Client: A loop glycine, with two binder tryptophans resting against it, marks the site on my target, a HicB family antitoxin from an Erysipelotrichaceae bacterium.

The target is: MNYPMRLYTVETVEGPEWIAEFVDIFGCVGGGNTAKGALEDALINLEYYLGFVKERGEDIPQPSDYNECNGKIALRLPKSMHRRLLKLSEDEGKSLNQLILDSFERKMGGNE

The starting nanobody is: EVQLVESGGGLVQAGGSLRLSCVASGIDLDKFNLAWYRQPPGNERDWVATIAYGITRYADSVKGRFTVSRDNAKNTLYLQMNSLEPEDTATYYCWDWRAQIWGQGTLVTVSS

The predicted pose of the binder on its target:
Amino acid sequence: MNYPMRLYTVETVEGPEWIAEFVDIFGCVGGGNTAKGALEDALINLEYYLGFVKERGEDIPQPSDYNECNGKIALRLPKSMHRRLLKLSEDEGKSLNQLILDSFERKMGGNE
Amino acid sequence: EVQLVESGGGLVQAGGSLRLSCVASGIDLDKFNLAWYRQPPGNERDWVATIAYGITRYADSVKGRFTVSRDNAKNTLYLQMNSLEPEDTATYYCWDWRAQIWGQGTLVTVSS
């Protein structure tokens, strides 16, 4: 099961801290000095929590709008990268969506 | 050995207040990701509040009535519960996401 997550920074007395929290698992939060560290921390917390709930025979929370994948994700890009993708889209005659899908396919090993 | 010990539960009349404590031993609470959960009689364990990484979060049912805080000098997490209702009757548990341990719980009974 994949749960939606928010990733953001908050200001603390020691400076900014990265926070990763699951929208549908209230209270399951990870933190760290980097976005990757906060994400990894949150995933560890999630795995343990779901294991605890399952071992007790309690209902595992269902992700909002995830019972079926709808094929949509939100992506934020650095402005320079966004500009380069727009130019590539124009040069190749492909939509940004298609260019991104082509890139994901290569990364995921589209052929086994 | 890492342990969490909850205390401060008891019998209180509706409209009253109670402060729960969660004392940690074997670990420092500074910057810990800590949560309060509760288990009403005959029901599943429900999330109540989280304090972590400079943020706090509350279940909708307790917002405005409960406040989570910490005292680093005493290595203690608190849950201040005001305007208590009979529906708040439960065993309250402290949960430390970093140490991945539960306390043994403290019973709160709210009478009319």
């Amino acid at each position: 099961m994949n749960y939606p997550m928010r990733l953001y920074t908050v200001e603390t007395v020691e400076g900014p801290e990265w926070i990763a929290e699951f929208v549908d698992i209230f209270g399951c939060v990870g933190g760290g000095n980097t976005a990757k560290g906060a994400l990894e921390d949150a995933l560890i917390n999630l795995e343990y929590y779901l294991g605890f709930v399952k071992e007790r025979g309690e209902d595992i929370p269902q992700p909002s709008d995830y019972n079926e994948c709808n094929g949509k994700i939100a992506l934020r890009l650095p402005k320079s990268m966004h500009r380069r993708l727009l130019k590539l889209s124009e040069d190749e005659g492909k939509s940004l969506n298609q260019l991104i899908l082509d890139s994901f396919e290569r990364k995921m090993g589209g052929n086994e | 050995e890492v342990q969490l010990v909850e205390s401060g539960g008891g019998l209180v009349q509706a409209g009253g207040s109670l402060r729960l404590s969660c004392v940690a031993s074997g670990i420092d609470l500074d910057k810990f990701n800590l949560a309060w959960y509760r288990q009403p009689p005959g029901n599943e364990r429900d999330w109540v509040a989280t304090i972590a990484y400079g943020i706090t979060r509350y279940a909708d049912s307790v917002k405005g009535r409960f406040t989570v805080s910490r005292d680093n000098a005493k290595n203690t997490l608190y849950l201040q519960m005001n305007s208590l209702e009979p529906e708040d009757t439960a065993t309250y548990y402290c949960w430390d996401w970093r140490a991945q341990i539960w306390g043994q719980g403290t019973l709160v009974t709210v009478s009319s």

Consultant: Every structure and binding outcome we discuss is a model's prediction, not a measurement. Numbering runs sequentially along each chain, without an antibody scheme, and swaps are always in the binder.

Client: The first step is Q100G in CDR3, where glutamine lies against target Y48. Is predicted binding tighter or looser?

Consultant: Tighter, so this becomes the baseline. Glycine only grazes Y48, while binder W95 gains contact with target Y49 and binder E44 loses a hydrogen bond to target D59. Removing the side chain may let CDR3 settle differently.

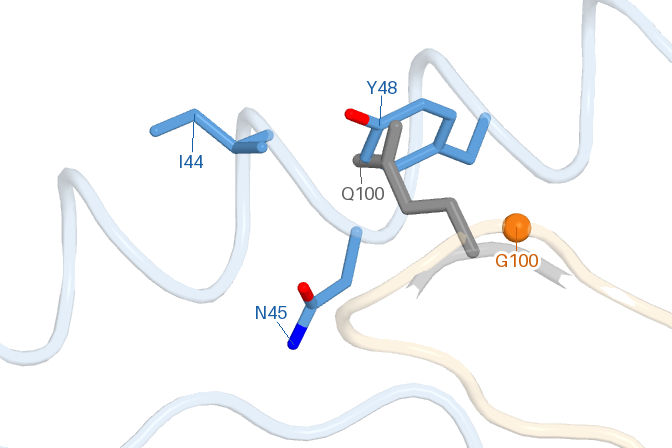
Q100G beside target I44, N45 and Y48, with the old side chain gray, the new residue orange and target residues blue. Throughout, dashed lines are the polar contacts of just the one model drawn; the text goes by what most predictions agree on, which may be fewer bonds.

Client: In CDR2, Y53 covers target I19 and V29 through G31 and hydrogen-bonds to D41, while I55 meets target V10. Does Y53W+I55F+G100S weaken binding?

Consultant: Yes, greatly, in the prediction. No reliable pose emerges. Two larger rings may crowd the target's strands, though the serine could contribute.

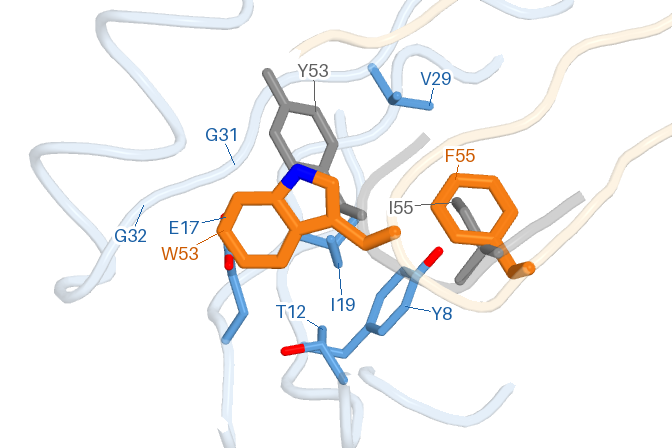
Y53W+I55F laid onto the earlier pose, near target I19, V29 and G31.

Client: Binder D30 sits near target E14, G54 has no steady partner, and W95 leans on target Y48 and Y49. Is D30H+G54N+W95R+G100E stronger or weaker?

Consultant: Far weaker, as modelled, with no trustworthy placement. Two charged side chains probably suit that aromatic patch poorly.

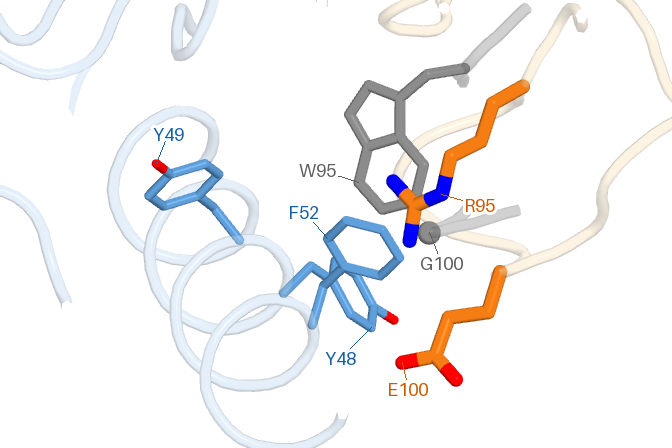
W95R+G100E with target Y48, Y49 and F52.

Client: Binder T50 touches the loop glycine, target G27, and hydrogen-bonds to its backbone; R98 brushes target D41, N45 and Y48. Does D30H+T50S+R98Y improve the fit?

Consultant: No, predicted binding worsens sharply. The pose is uncertain, so contacts cannot tell us which swap is responsible.

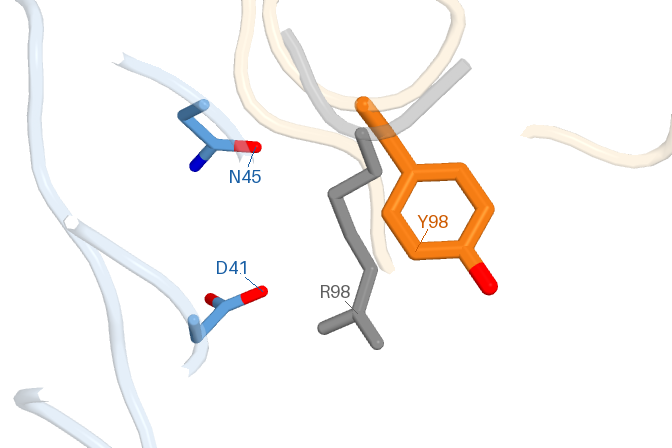
R98Y with target D41 and N45.

Client: Y53F+G54S+T56I+A99D removes the hydroxyl that bonds to target D41. Binder G54 and T56 lack steady contacts, and A99 skims target Y48. Tighter or looser?

Consultant: Tighter, by prediction, and all four carry forward. F53 keeps the strand contacts and adds target E17, which S54 hydrogen-bonds through both backbone and side chain. I56 and D99 gain no contacts, so the bonds to E17 are a plausible, though unisolated, cause.

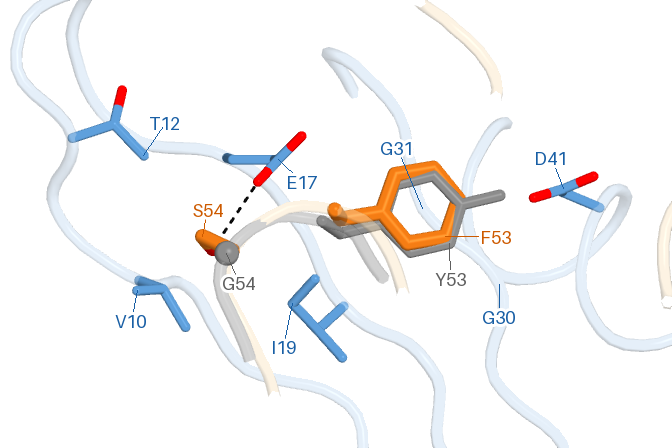
Y53F+G54S with target E17, I19, G30, G31 and D41.

Client: Does F53M+S54T+G100E weaken binding? It replaces both partners of target E17 and the glycine beside target Y48.

Consultant: Yes, the computed loss is large, and the binder has no dependable pose. Flexible methionine may cover the target's strand glycines less well than a flat ring.

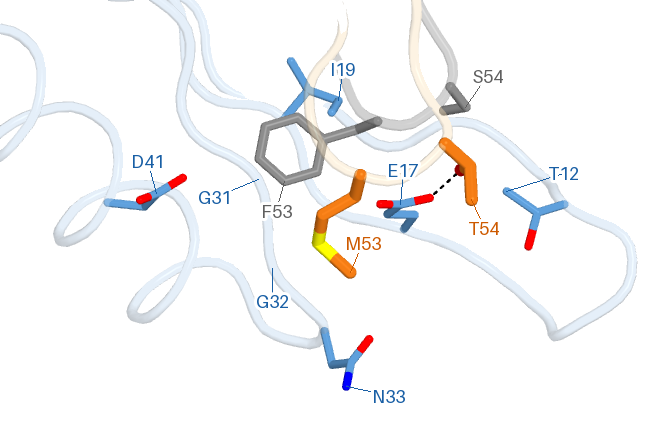
F53M+S54T with target E17, I19 and G31.

Client: In CDR1, N33 hydrogen-bonds to the backbone of target V29. N33T+F53Y+G100S also alters the ring on the strands and the CDR3 glycine. Stronger or weaker?

Consultant: Much weaker, in the model. T33 bonds to target G27 instead, and Y53 regains target D41 but leaves I19 and V29. Binder Y37 also loses target Y49, suggesting a wider shift in seating.

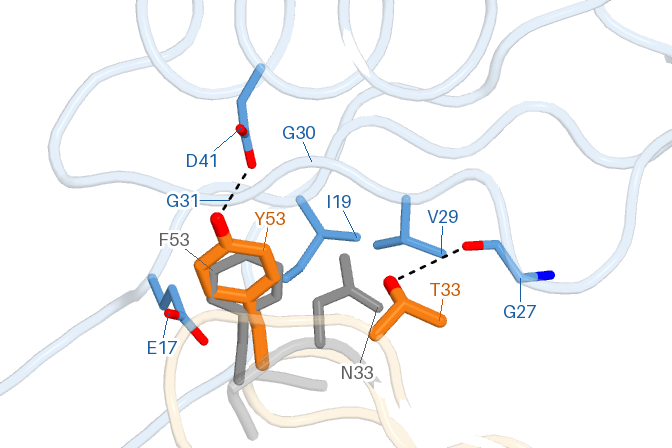
F53Y+N33T with target E17, G27, V29 and D41.

Client: Does T50Q+S54D+D99P+G100P improve complementarity? T50 and S54 bond to target G27 and E17, while the other two hardly reach target Y48.

Consultant: No, expected binding is far worse, with no clear pose. Aspartate may repel E17, glutamine may crowd G27, and consecutive prolines could distort CDR3.

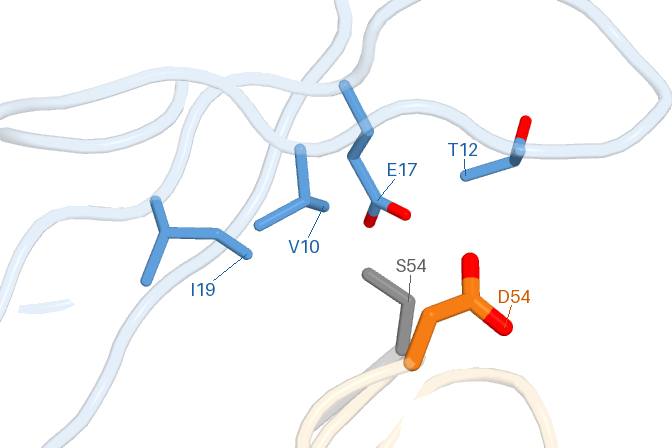
S54D with target T12, E17 and I19.

Client: N33S+F53Y+D99G changes the residue bonded to target V29, the ring on the strands and a light contact with target Y48. Tighter or looser?

Consultant: Looser, the model predicts. S33 only brushes target V29 and N45 here, and G99 still grazes Y48. Y53 again trades target I19 and V29 for D41, which may be a poor exchange.

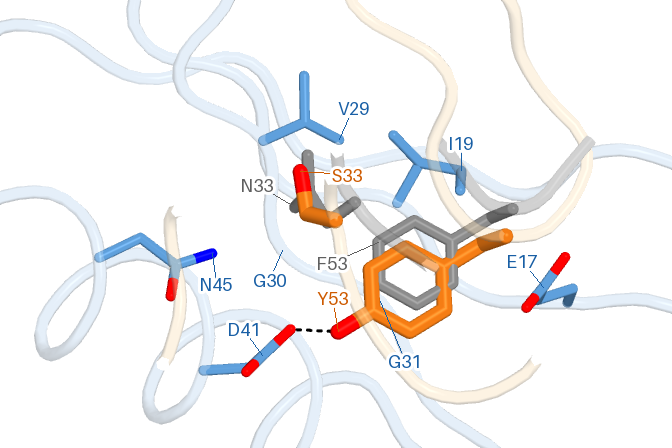
F53Y+N33S with target I19, V29, D41 and N45.

Client: Binder D28 has no regular partner, whereas I55, like F53, rests on target I19 and V29. Does D28T+F53R+I55V+D99A weaken binding?

Consultant: Yes, by a wide predicted margin. R53 forms a salt bridge with target E17 but covers less of the strands, V55 keeps only I19, and binder W97 loses its bond to target G27. The charge pair apparently cannot make up for the losses.

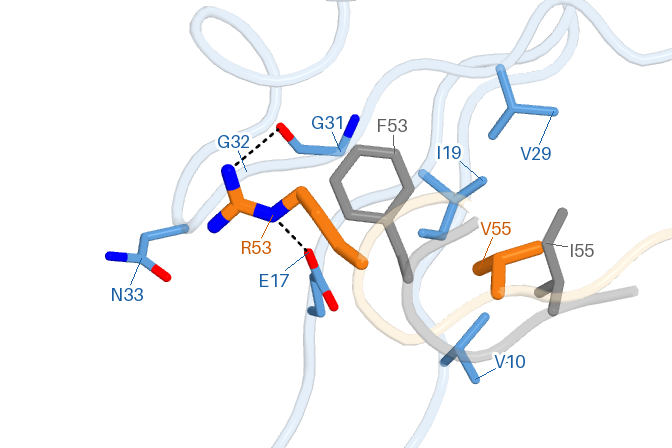
F53R+I55V with target E17, I19, V29 and G31.

Client: F53H+I55P+D99G+G100A alters those same two strand contacts and both residues skimming target Y48. Stronger or weaker?

Consultant: Far weaker, as computed, and the placement is unresolved. Histidine is more polar than phenylalanine and proline restricts the backbone, so either might unsettle CDR2.

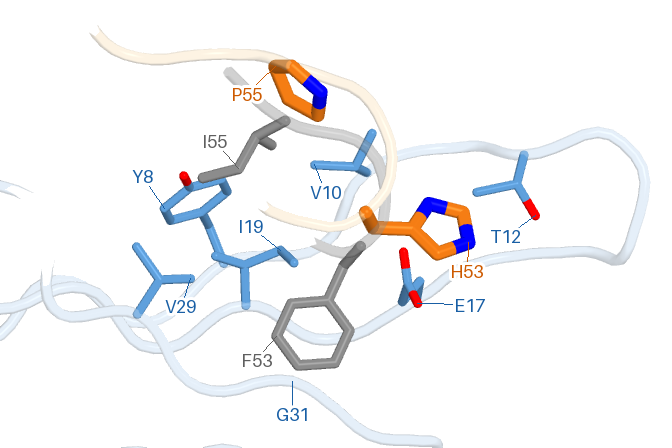
F53H+I55P laid onto the earlier pose, near target E17, I19 and V29.

Client: In CDR2, R57 hydrogen-bonds to target Y8 and forms a salt bridge with E21, close to R6. Does S54M+R57Y+D99W improve the fit?

Consultant: No, modelled binding falls steeply, leaving no credible pose. Giving up both that salt bridge and serine's side-chain bond to target E17 is a likely cost.

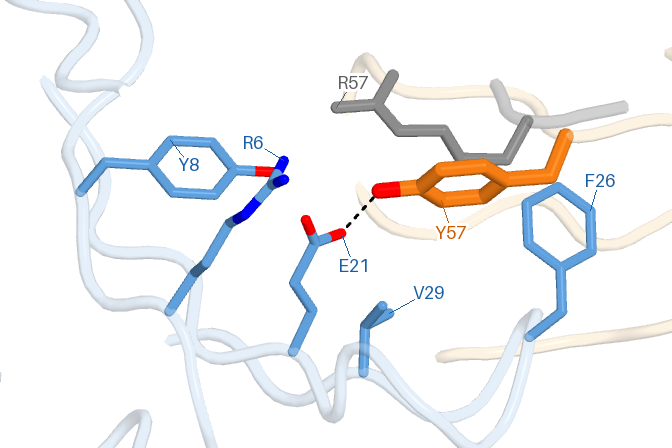
R57Y with target R6, Y8 and E21.

Client: In CDR3, W97 bonds to the backbone of target G27 and nestles against C28, N45 and Y49. Is N33Q+W97V+G100R tighter or looser?

Consultant: Much looser, in the prediction, with no settled pose. Valine has neither the indole's breadth nor its hydrogen-bond donor, which probably matters, though the other swaps may too.

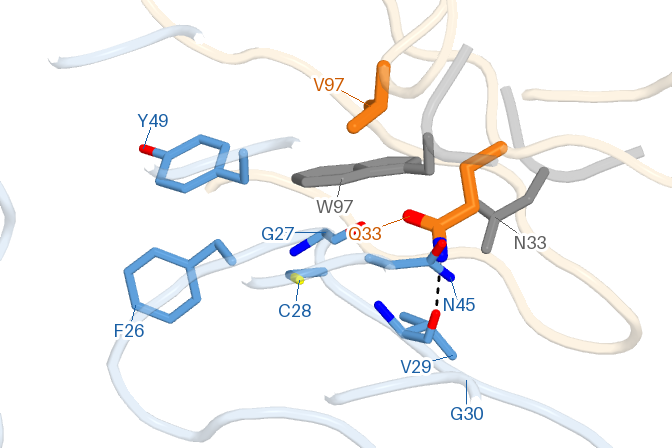
W97V+N33Q with target G27, C28, V29, N45 and Y49.

Client: Binder R98 now pairs with target D41. Does F53L+R57K+W97T+R98S, which also changes the partners of target G31, E21 and G27, weaken binding?

Consultant: Yes, severely, according to the model, which cannot place it reliably. So many contacting side chains change that no single one can be blamed.

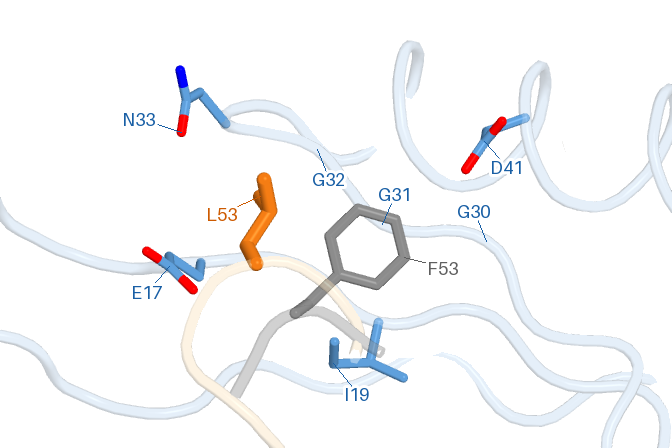
F53L with target E17, I19, G30 and G31.

Client: Binder F32 has no lasting contact, N33 bonds to target V29, and I55 touches target I19 and V29. Is F32H+N33S+I55V stronger or weaker?

Consultant: Stronger, as predicted, making it the baseline. S33 bonds to both the V29 backbone and target N45, V55 keeps I19, and H32 has no steady partner. Binder A52 now meets V29 and R98 reaches target I44, although F53 leaves I19. The smaller side chains may allow closer seating. Both N33S and I55V also appear in losing steps, so their company seems to matter.

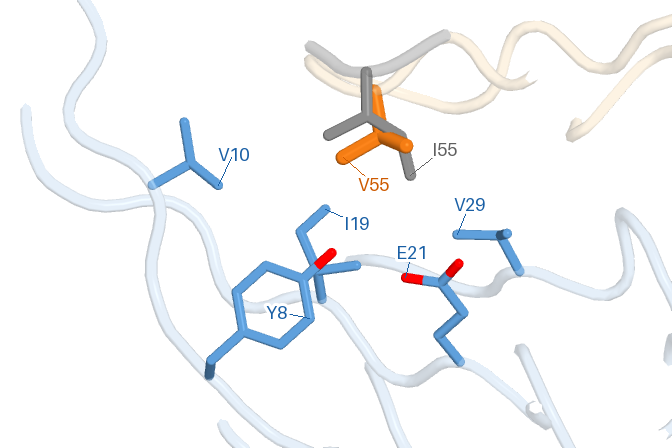
I55V with target V10, I19 and V29.

Client: F53 now lies on target E17, G30 and G31, and R98 engages target D41, I44 and N45. Does F53N+V55T+R98K+D99T improve complementarity?

Consultant: No, computed binding is far poorer, with no convincing pose. Small polar residues probably cover the strands badly, and lysine may not reproduce arginine's contacts.

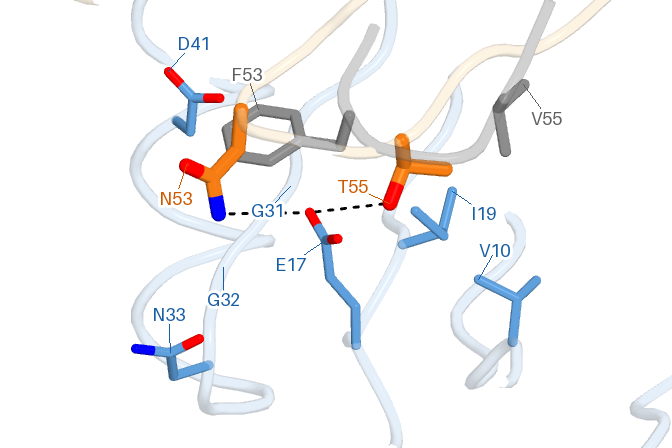
F53N+V55T with target E17, I19 and G31.

Client: R57L alone replaces the arginine bonded to target Y8 and E21. Tighter or looser?

Consultant: Far looser, by prediction. Leucine still touches E21 but makes neither the hydrogen bond nor the salt bridge. As a lone swap, it points to those polar interactions being important.

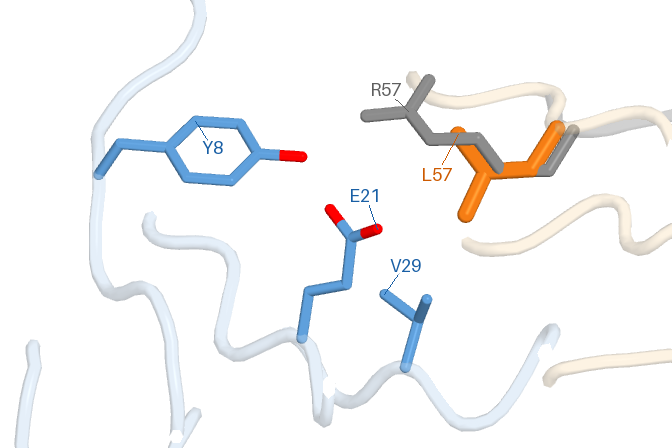
R57L with target Y8, E21 and V29.

Client: Does F53S+V55I+W95Y+G100D weaken binding? The first two positions lie on the target's strands, W95 meets target Y48 and Y49, and G100 grazes Y48.

Consultant: Yes, the expected drop is large, and the pose is undetermined. Losing the phenyl ring may leave the strand glycines uncovered, but the CDR3 swaps could also hurt.

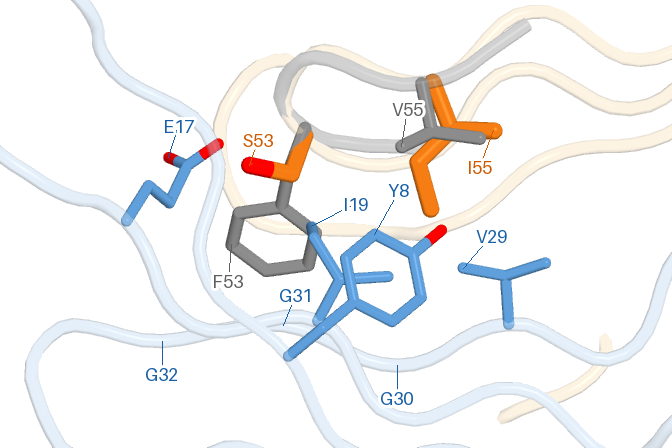
V55I+F53S laid onto the earlier pose, near target E17, I19, G30 and G31.

Client: T50D replaces the CDR2 threonine that touches target G27 and bonds to its backbone. Stronger or weaker?

Consultant: Much weaker, as modelled, with no secure pose. This swap alone is enough, probably because a carboxylate is costly to bury and cannot donate a hydrogen bond as threonine can.

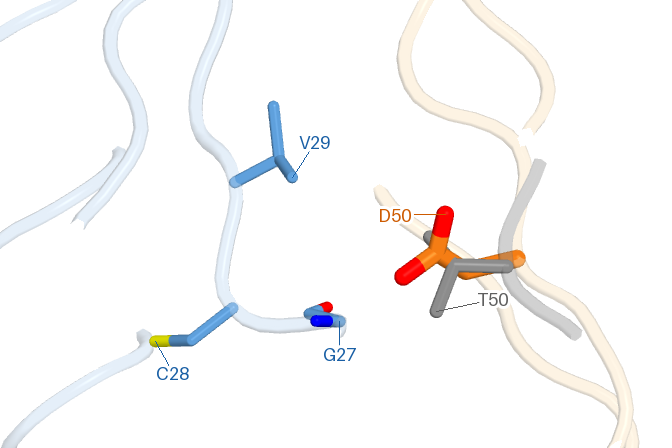
T50D with target G27, C28 and V29.

Client: Which design comes out best overall?

Consultant: The one carrying F32H+N33S+Y53F+G54S+I55V+T56I+A99D+Q100G. It is predicted to bind far better than the start, with a confidently modelled interface.

Its sequence is: EVQLVESGGGLVQAGGSLRLSCVASGIDLDKHSLAWYRQPPGNERDWVATIAFSVIRYADSVKGRFTVSRDNAKNTLYLQMNSLEPEDTATYYCWDWRDGIWGQGTLVTVSS

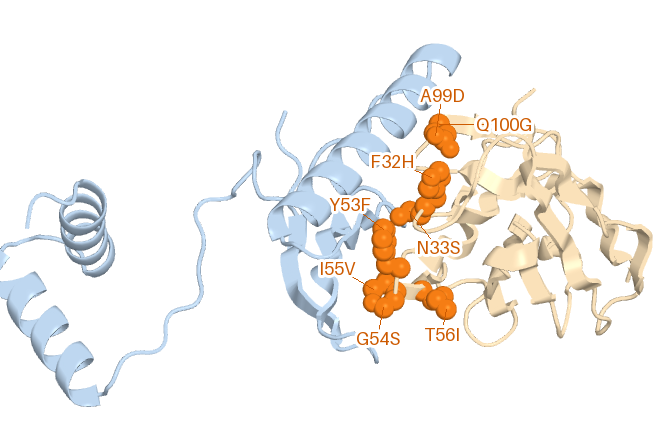
The whole final complex, with the target pale blue, the binder pale orange and side chains that differ from the start as orange spheres.

Client: What does this target want from a binder?

Consultant: The predictions favor aromatic cover over its glycines, with polar contacts around them. Single swaps give the clearest support to binder R57, reaching target Y8 and E21; T50, a small neutral hydrogen-bond partner for target G27; and G100, beside target Y48.

Combined swaps suggest, less firmly, keeping binder F53 over target G30 and G31, W97 against G27, and W95 on the target's helix tyrosines. They also favor serine at binder 54 for target E17, serine at 33 for target V29 and N45, a compact hydrophobic residue at 55, and arginine at 98 for target D41. Framework Y37, W47 and W102 add aromatic contacts but are untested.

Avoid aspartate at binder 50 and leucine at 57. Be wary of replacing F53 or either CDR3 tryptophan, and of any new polar bond that comes at the cost of broader packing.